# Sequence changes in a two-helix minibinder against an anti-sigma factor antagonist

## Target and starting point

The target is an anti-sigma factor antagonist from an Acidobacteriota bacterium; the chain shown may be one domain of the full protein. Proteins of this family typically bind an anti-sigma factor and so free the sigma factor it restrains.

Target sequence: MATVPVSSMKIEVRHERDVTVVVPVGSLVIGTPEQTMNDGITRLLGEGHSRLVVDLAEVKKIDSSGIETLLVACQRAREKGGDVRLARVAPRFQTLLEIAQLTDVLKIYPDVETAVKEFMLYTPQP

The site is built mostly from target helices. Ser64, Ile67, Leu71, Leu96, Ile99 and Ala100 offer small or greasy surface, and Glu68, Arg78, Glu79 and Arg92 add charge. Nearby loops contribute Ile30, Lys61, Asp63, Leu102, Asp104 and Val105.

The binder is a 65-residue minibinder with two helices joined by an acidic loop.

Starting design: QRSWEERLRERFFRNFREFAEYIRENLEEDDDDEDYEEEVARAYRHFARIFEIYLRLIEQRRRRR

Folding the sequences together gives this model.
């Protein structure tokens, strides 16, 4: 089924030092939206940005494809020495992640600032 | 087969029914029951894939390197 709801999702990106904040806007669901997210993550990883915070405050809907997309992004970021962390996760989506038992691999933070600070506080120590 | 993988798999299967019900009740239906049932079927197909990805992430954490 090829459906193209106009402007179903776009991604805004900003960098805060060595942490990259990814802001999907719209719905993170099967089809063009998940492709857009995957392409954006691929580009960021290829540019050497592997410490990612995904800010979900502007995401209206997430289905199982959206969850898979976040997990794949996390896997890919970790393969490059980074991680994916989630910020501003709606309660019903957090519950979905808990039901799927994914919260022990996808770290959730109340806001972007906290997620970014946690990346910066984690420093390799001898 | 490894015992810890089987235990994780059993846990995920026990949770699959709850996962499908949550999708039905909390990801609002846009049109009718047919779209909703298709979303549940997609979730089932993704459940196994989500579990495989989760296993890889857990194994990466367990290496402690």
């Amino acid at each position: 089924m090829a459906t193209v709801p106009v402007s179903s999702m776009k991604i805004e990106v900003r960098h805060e030092r060595d942490v990259t904040v990814v802001v999907p806007v719209g719905s993170l669901v099967i089809g063009t939206p998940e492709q857009t997210m995957n392409d954006g993550i691929t580009r960021l990883l290829g540019e050497g940005h592997s410490r990612l915070v995904v800010d979900l405050a502007e995401v209206k809907k997430i289905d199982s494809s959206g969850i898979e997309t976040l997990l794949v992004a996390c896997q890919r970021a970790r393969e490059k020495g980074g991680d994916v962390r989630l910020a501003r996760v709606a309660p019903r989506f957090q519950t979905l992640l808990e039901i799927a038992q994914l919260t022990d691999v996808l770290k959730i933070y109340p806001d972007v600032e906290t997620a970014v600070k946690e990346f910066m506080l984690y420093t390799p120590q001898p | 087969q490894r015992s810890w993988e089987e235990r994780l798999r059993e846990r995920f299967f026990r949770n699959f029914r709850e996962f499908a019900e949550y999708i039905r009740e909390n990801l609002e239906e846009d049109d009718d029951d047919e779209d909703y049932e298709e979303e549940v079927a997609r979730a089932y197909r993704h459940f196994a894939r989500i579990f495989e990805i989760y296993l890889r992430l857990i194994e990466q954490r367990r290496r402690r390197r």

The structures and the outcomes below are all computed, not measured, so every statement about binding is a prediction. The model does not settle on a reliable placement for the starting design, so its contacts cannot be read. Each round edits the parent, the best design so far.

## 1. Round 1: Leu57 to Pro

With Leu57 to Pro in place, binding to the target is predicted to be weaker than for the parent. The parent stays as it was. Position 57 lies in the binder's helix 2, and neither version gives readable contacts. The likely reason is the backbone: proline cannot supply the usual helix hydrogen bond and tends to disrupt a helix.

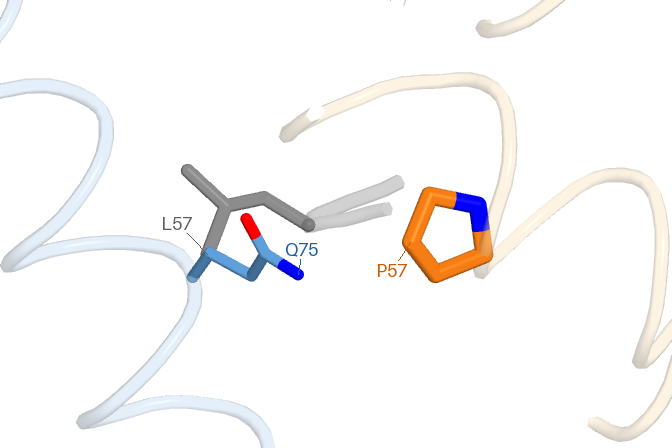
Close-up of Leu57 to Pro, with the old binder laid onto the new pose: old side chain gray, new one orange, and the target's Gln75 blue. The close-ups each come from a single predicted structure, whose polar contacts are dashed; only those that persist from model to model count as bonds in the text.

## 2. Round 2: Arg49 to Lys

According to the prediction, Arg49 to Lys makes the binder no better or worse at holding the target. The edit is not kept. Residue 49 is in helix 2, and its contacts are unreadable before and after. Lysine keeps the positive charge, which may be why little changes.

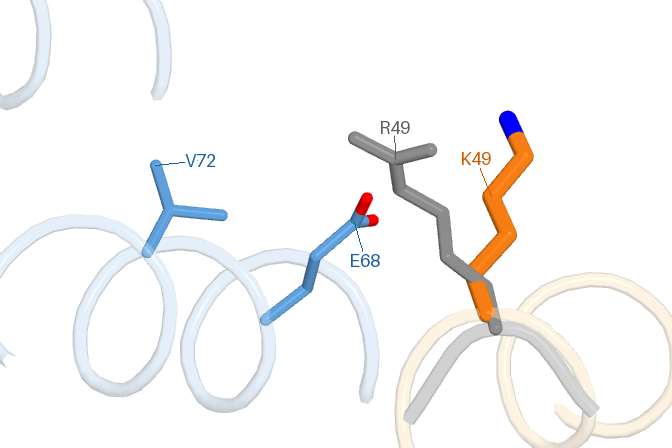
Close-up of Arg49 to Lys, with the target's Glu68 and Val72.

## 3. Round 3: Phe19 to Tyr, Gln60 to Glu, Arg61 to Lys

Phe19 to Tyr in helix 1, together with Gln60 to Glu and Arg61 to Lys in helix 2, is expected to leave affinity for the target intact. The parent is unchanged. Its own contacts are unreadable, but the variant's can be seen: the Tyr19 side chain hydrogen-bonds to the backbone of the target's Ser64 and rests against Leu96. Glu60 has no lasting contact, and Lys61 only grazes Asp104. Two of the edits are conservative, keeping an aromatic ring at 19 and a positive charge at 61, which may account for the level result.

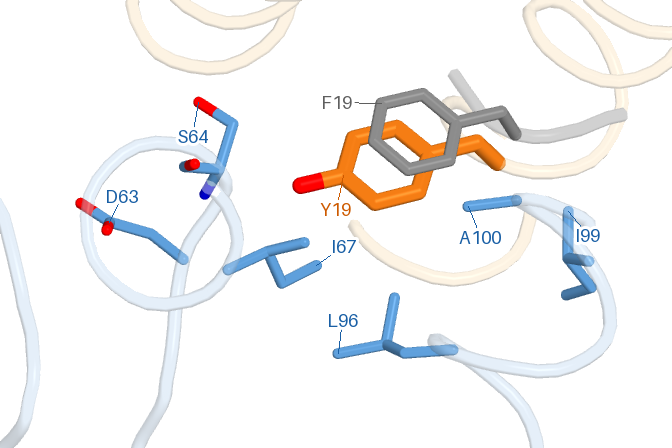
Close-up of Phe19 to Tyr, with the target's Asp63, Ser64, Ile67, Leu96, Ile99 and Ala100.

## 4. Round 4: Phe19 to Ile, Arg42 to Ser, Tyr54 to Val

The predicted binding call for Phe19 to Ile, Arg42 to Ser and Tyr54 to Val against the target is a loss. None is carried forward. Position 19 is in helix 1; 42 and 54 are in helix 2. No contacts can be read on either side of the change. The set removes two aromatic rings and a positive charge, any of which could matter, and the round cannot say which does.

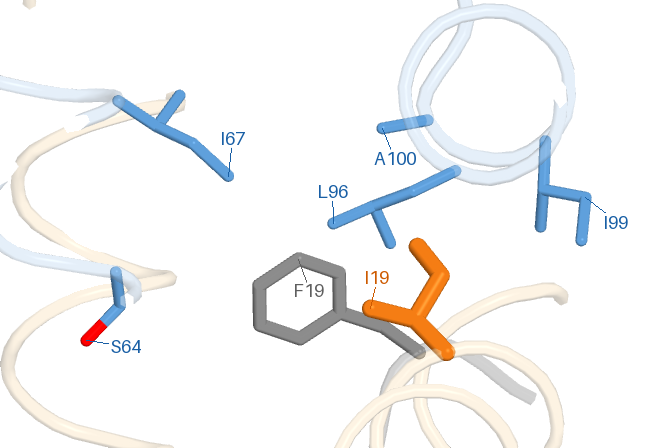
Close-up of Phe19 to Ile, with the target's Ser64, Ile67, Leu96, Ile99 and Ala100.

## 5. Round 5: Glu18 to Arg, Arg49 to Trp, Ile50 to Val

Glu18 to Arg in helix 1, with Arg49 to Trp and Ile50 to Val in helix 2, weakens predicted binding. The parent stands. Contacts remain unreadable throughout. Arg49 to Lys was neutral in round 2, so losing the positive charge at 49 may contribute here, though the other two edits could be equally responsible.

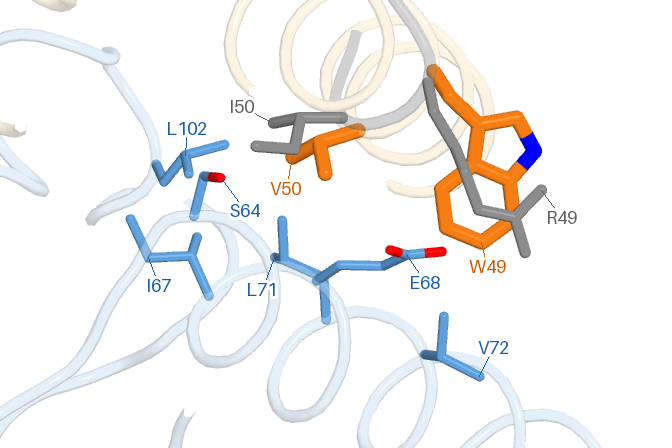
Close-up of Arg49 to Trp and Ile50 to Val, with the target's Ser64, Ile67, Glu68, Leu71, Val72 and Leu102.

## 6. Round 6: Phe12 to Ile, Leu57 to Phe

With Phe12 to Ile in helix 1 and Leu57 to Phe in helix 2, binding to the target is predicted to be weaker than for the parent. Both edits are dropped. One removes an aromatic ring and the other adds one, so bulk shifts between the helices. With no readable contacts and no single-edit test, the cause stays open.

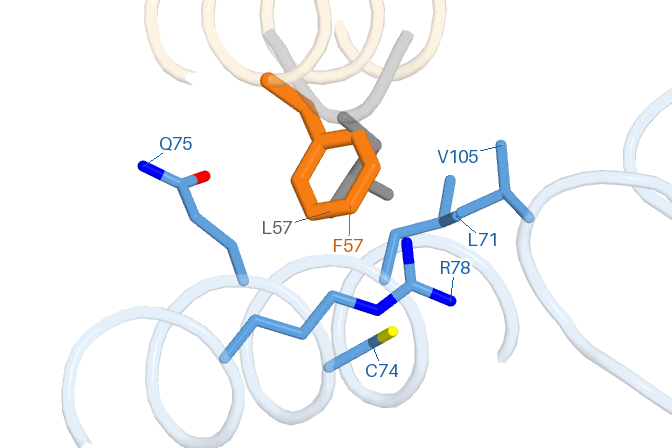
Close-up of Leu57 to Phe, with the target's Leu71, Cys74, Gln75, Arg78 and Val105.

## 7. Round 7: Tyr22 to Glu, Ile53 to Pro

According to the prediction, Tyr22 to Glu in helix 1 and Ile53 to Pro in helix 2 make the binder worse at holding the target. The parent does not change. There are again no contacts to compare. Proline inside helix 2 is a plausible culprit, as in round 1, but the new negative charge at 22 cannot be cleared.

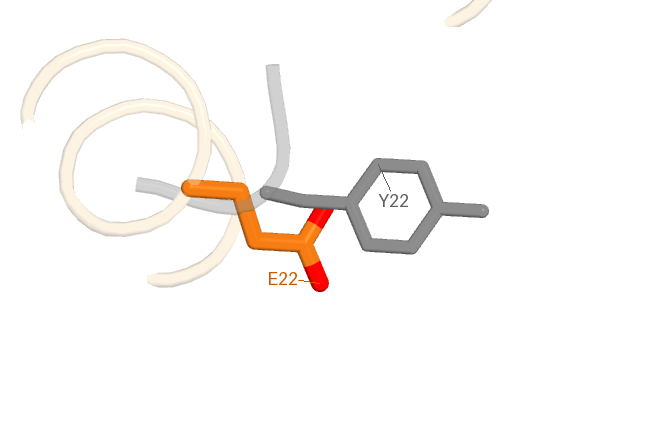
Close-up of Tyr22 to Glu, with the old binder laid onto the new pose; no target residue is close enough to be drawn.

## 8. Round 8: Tyr22 to Arg, Leu27 to Asn

Tyr22 to Arg and Leu27 to Asn, both in helix 1, are expected to raise affinity for the target. The pair is kept and becomes the new parent. Its contacts can now be read: Arg22 lies against the target's Leu96, while Asn27 just reaches Asp63. Arginine's long side chain has a greasy stretch that can cover a leucine, which may help. The two edits were not tested apart.

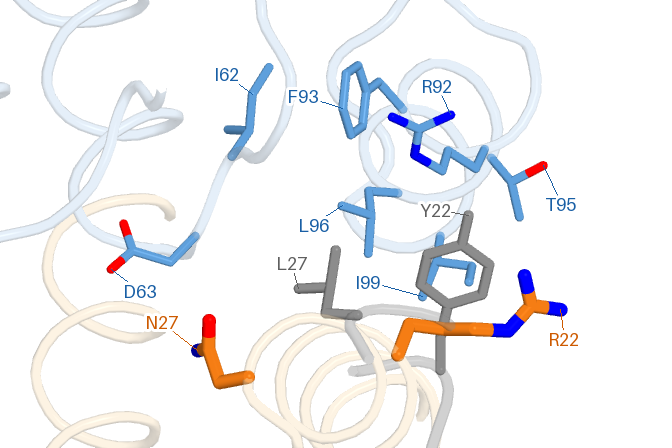
Close-up of Tyr22 to Arg and Leu27 to Asn, with the target's Ile62, Asp63, Arg92, Phe93, Thr95, Leu96 and Ile99.

## 9. Round 9: Asn26 to Asp, Ile50 to Thr

The predicted binding call for Asn26 to Asp in helix 1 and Ile50 to Thr in helix 2 against the target is a large loss. Both are rejected. In the parent, Ile50 packs against the target's Glu68, Leu71 and Leu102, and Asn26 lightly touches Lys61, Ile62 and Leu96. In the variant, neither residue has a reliable placement. Threonine is smaller and more polar than isoleucine, so a weakened greasy contact at 50 is a reasonable suspect, though Asp26 may share the blame.

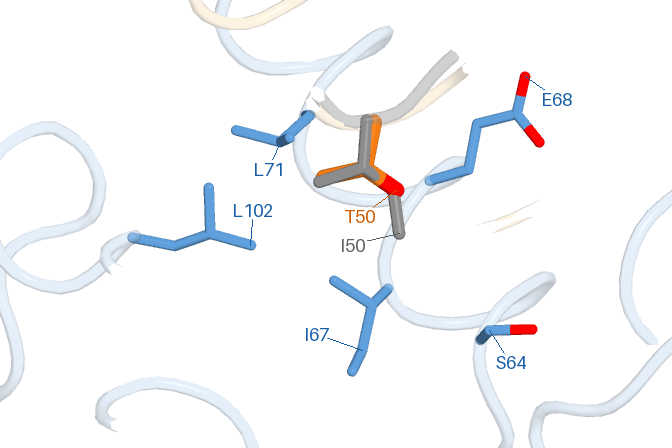
Close-up of Ile50 to Thr, with the target's Ser64, Ile67, Glu68, Leu71 and Leu102.

## 10. Round 10: Tyr54 to Leu

Tyr54 to Leu, in helix 2, has no predicted effect on binding. The parent keeps its tyrosine. Tyr54 packs on the target's Leu102 and Val105 and hydrogen-bonds to Asp104; Leu54 keeps the packing and gives up the hydrogen bond. Elsewhere, Asn26 gains contact with Arg92, while Phe12 loses Leu102 and Ile58 loses Val105. The retained greasy contact probably explains why the swap is tolerated.

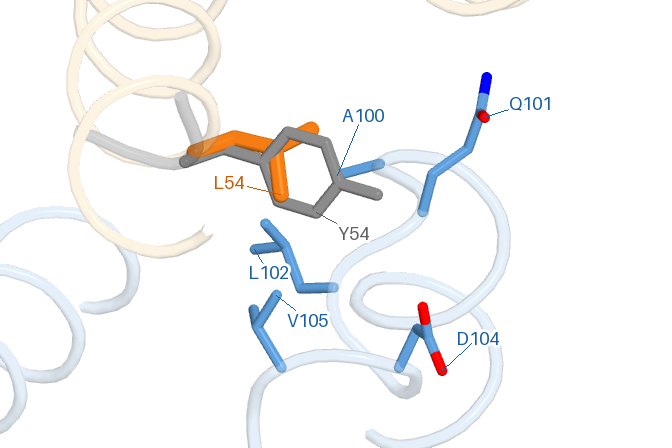
Close-up of Tyr54 to Leu, with the target's Ala100, Gln101, Leu102, Asp104 and Val105.

## 11. Round 11: His46 to Asp

With His46 to Asp in place, binding to the target is predicted to be stronger than for the parent. The edit is carried forward. Residue 46 is in helix 2, where His46 hydrogen-bonds to the target's Ser64 and packs on Ser64 and Ser65. Asp46 shows only packing on Ser64. Further away, Asn26 now meets Arg92 and Arg56 meets Gln75. The contacts at 46 become fewer, so they do not explain the gain.

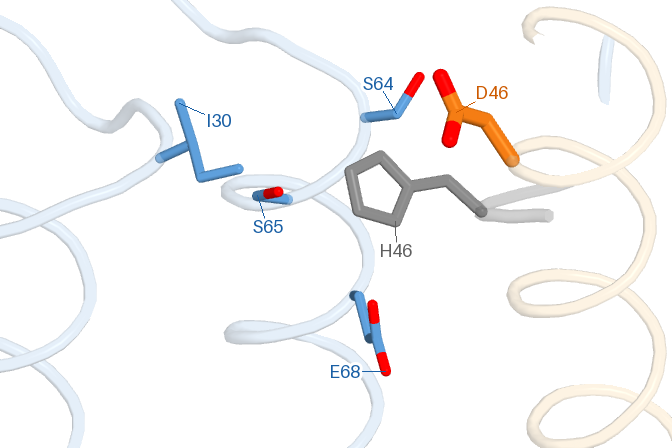
Close-up of His46 to Asp, with the target's Ile30, Ser64, Ser65 and Glu68.

## 12. Round 12: Ala43 to Ile, Tyr54 to Leu

According to the prediction, Ala43 to Ile and Tyr54 to Leu, both in helix 2, make the binder better at holding the target. Both enter the parent. Ala43 has no lasting contact, and Ile43 only brushes the target's Ser64. Leu54 again keeps Leu102 and Val105 without the hydrogen bond to Asp104. Arg42 gains packing on Ile30 and a salt bridge with Asp63, and Phe19 gains Ile99; Phe12 loses Leu102, Arg22 loses Ile99 and Ile58 loses Val105. Tyr54 to Leu alone was neutral on an earlier parent, which hints that Ile43 matters, but that edit was never tested alone.

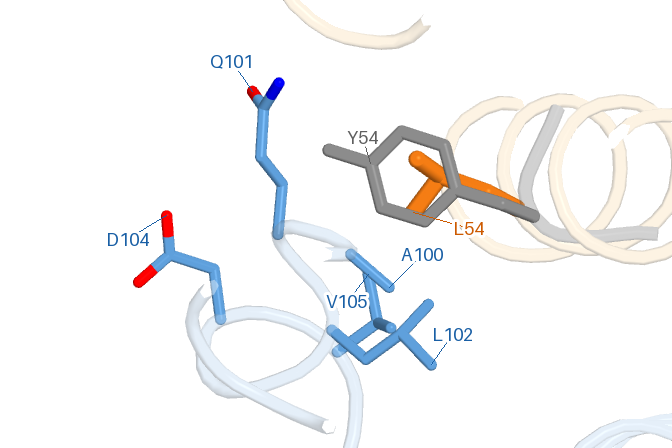
Close-up of Tyr54 to Leu, with the target's Ala100, Gln101, Leu102, Asp104 and Val105.

## 13. Round 13: Leu8 to Phe, Asp46 to Asn

Leu8 to Phe in helix 1 and Asp46 to Asn in helix 2 are expected to leave affinity for the target intact. Neither is adopted. Residue 8 skims the target's Gln101 in both forms. In this parent Asp46 bonds to and packs on Ser64 and Ser65, with its negative charge close to that of Glu68. Asn46 keeps the serine contacts and adds a hydrogen bond to Glu68. Both side chains are small and polar, which may be what the position needs.

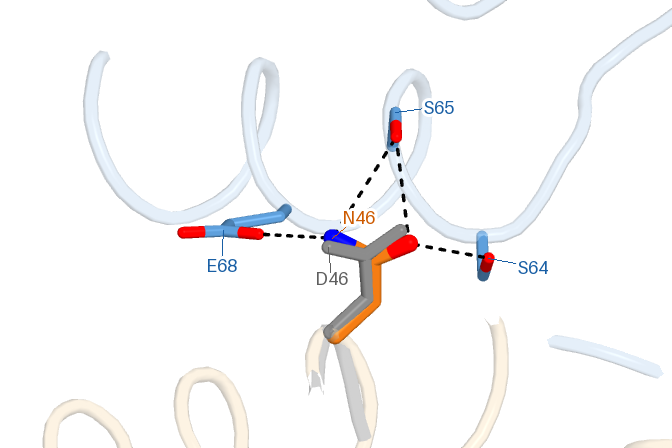
Close-up of Asp46 to Asn, with the target's Ser64, Ser65 and Glu68.

## 14. Round 14: Glu25 to Asp, Glu29 to Ile, Ile58 to Glu

The predicted binding call for Glu25 to Asp in helix 1, Glu29 to Ile in the loop and Ile58 to Glu in helix 2 against the target is a large loss. The parent is retained. Glu29 forms a salt bridge with the target's Lys61, which uncharged Ile29 cannot make. Ile58 loses its light touch on Val105 on becoming Glu, and residue 25 has no lasting contact either way. Asn27 also loses Lys61, and Arg42 loses both Ile30 and Asp63. The missing charge pair at 29 is one likely factor, but the edits are not separated.

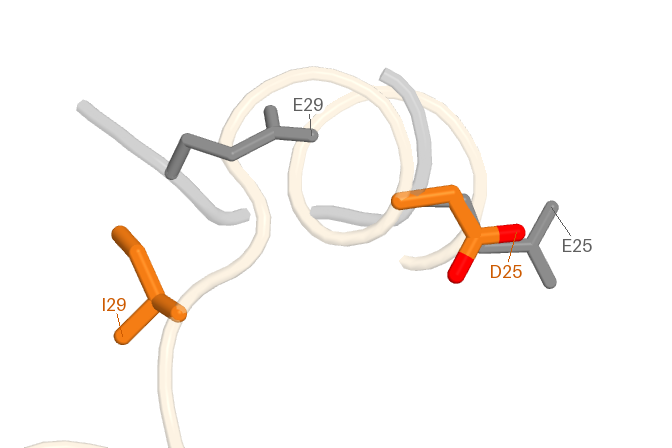
Close-up of Glu25 to Asp and Glu29 to Ile, with the old binder laid onto the new pose; no target residue is close enough to be drawn.

## 15. Round 15: Arg49 to Lys, Leu54 to Asn

Arg49 to Lys and Leu54 to Asn, both in helix 2, weaken predicted binding. Neither is carried forward. Arg49 packs on the target's Glu68 and forms a salt bridge with it; Lys49 keeps only the packing. Leu54 packs on Leu102 and Val105, whereas Asn54 keeps Leu102, loses Val105 and hydrogen-bonds to the backbone of Gln101. Since Arg49 to Lys alone was neutral on the starting design, the polar side chain at 54 is the likelier cause, though not a proven one.

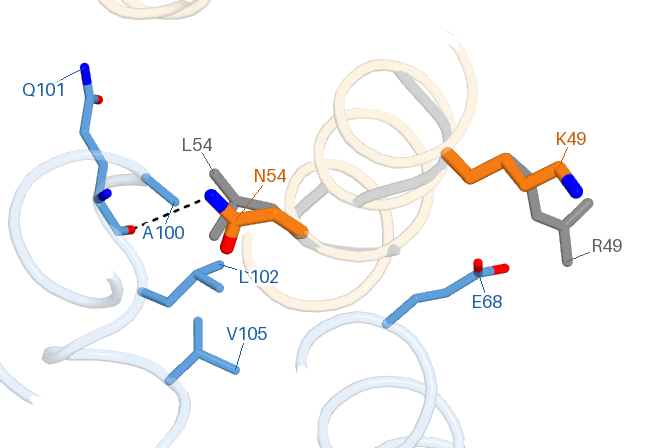
Close-up of Arg49 to Lys and Leu54 to Asn, with the target's Glu68, Ala100, Gln101, Leu102 and Val105.

## 16. Round 16: Arg49 to Glu, Arg61 to Met

With Arg49 to Glu and Arg61 to Met in helix 2, binding to the target is predicted to be far weaker than for the parent. The parent remains. Arg49 pairs with the target's Glu68, and Arg61 grazes Asp104 and Val105; the variant has no reliable placement for either position. Glu49 would set a negative charge against Glu68, a plausible source of trouble, but the loss of charge at 61 may add to it.

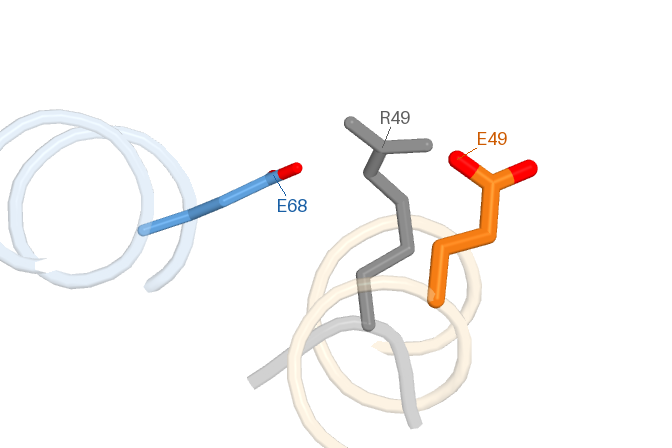
Close-up of Arg49 to Glu, with the variant laid onto the earlier design's pose and the target's Glu68 shown.

## 17. Round 17: Asp31 to Pro, Glu59 to Arg, Gln60 to Met

According to the prediction, Asp31 to Pro in the loop, with Glu59 to Arg and Gln60 to Met in helix 2, makes the binder better at holding the target. All three are kept. Residues 31 and 59 have no lasting target contact before or after. Gln60 packs on the target's Arg78; Met60 reaches both Arg78 and Glu79. Arg22 also gains Ile99, and Arg61 gains a salt bridge with Asp104. Methionine's long, flexible side chain may help at 60, but the three edits are not isolated.

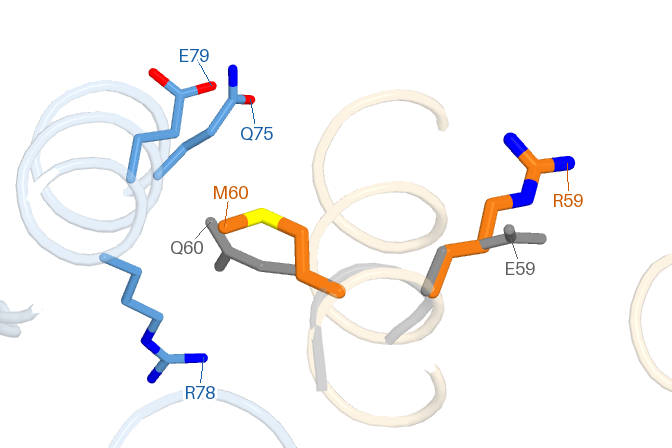
Close-up of Glu59 to Arg and Gln60 to Met, with the target's Gln75, Arg78 and Glu79.

## The final design

The round 17 design is the best overall, and it is predicted to bind far better than the starting design. It carries Tyr22 to Arg, Leu27 to Asn, Asp31 to Pro, Ala43 to Ile, His46 to Asp, Tyr54 to Leu, Glu59 to Arg and Gln60 to Met, and the model now places it with confidence.

Final design: QRSWEERLRERFFRNFREFAERIRENNEEDPDDEDYEEEVARIYRDFARIFEILLRLIRMRRRRR

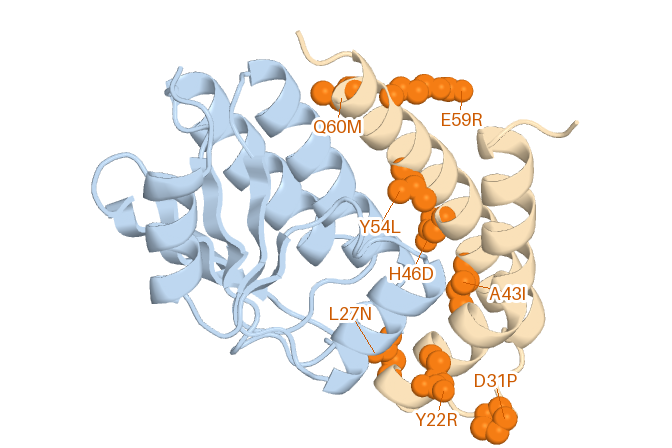
The whole final complex, with the target pale blue, the binder pale orange, and the side chains that differ from the start as orange spheres.

## What this target wants from a binder

The predictions favor a greasy core from both binder helices, ringed by charges matched to the target. In helix 2, Ile50 faces the target's Ile67, Leu71 and Leu102, Leu54 covers Leu102 and Val105, and Leu57 meets Cys74 and Val105. Thr or Val at 50, and Asn or Val at 54, appear only in losing sets, while Tyr and Leu at 54 score alike in the one direct comparison. In helix 1, Phe19 sits among Ile67, Leu96, Ile99 and Ala100. An aromatic side chain looks suitable there: Tyr was tolerated, and Ile came in a losing set.

Around that core, positive charge suits position 49, beside the target's Glu68. Lys alone is tolerated, whereas Trp and Glu occur only in losing combinations. Arg42 and Arg61 pair with Asp63 and Asp104, and the edits that removed either charge came in losing sets. Position 46, next to Ser64 and Ser65, favors Asp over His, with Asn apparently equivalent to Asp. Arg at 22 and Met at 60 arrived with gains, but always in company.

The predictions advise against proline within helix 2: it lost alone at 57 and in a pair at 53. Proline in the loop at 31 is a different case, since it came in with a gain. They also caution against polar replacements in the greasy core and against negative charge facing Glu68, though most of that evidence comes from combined edits.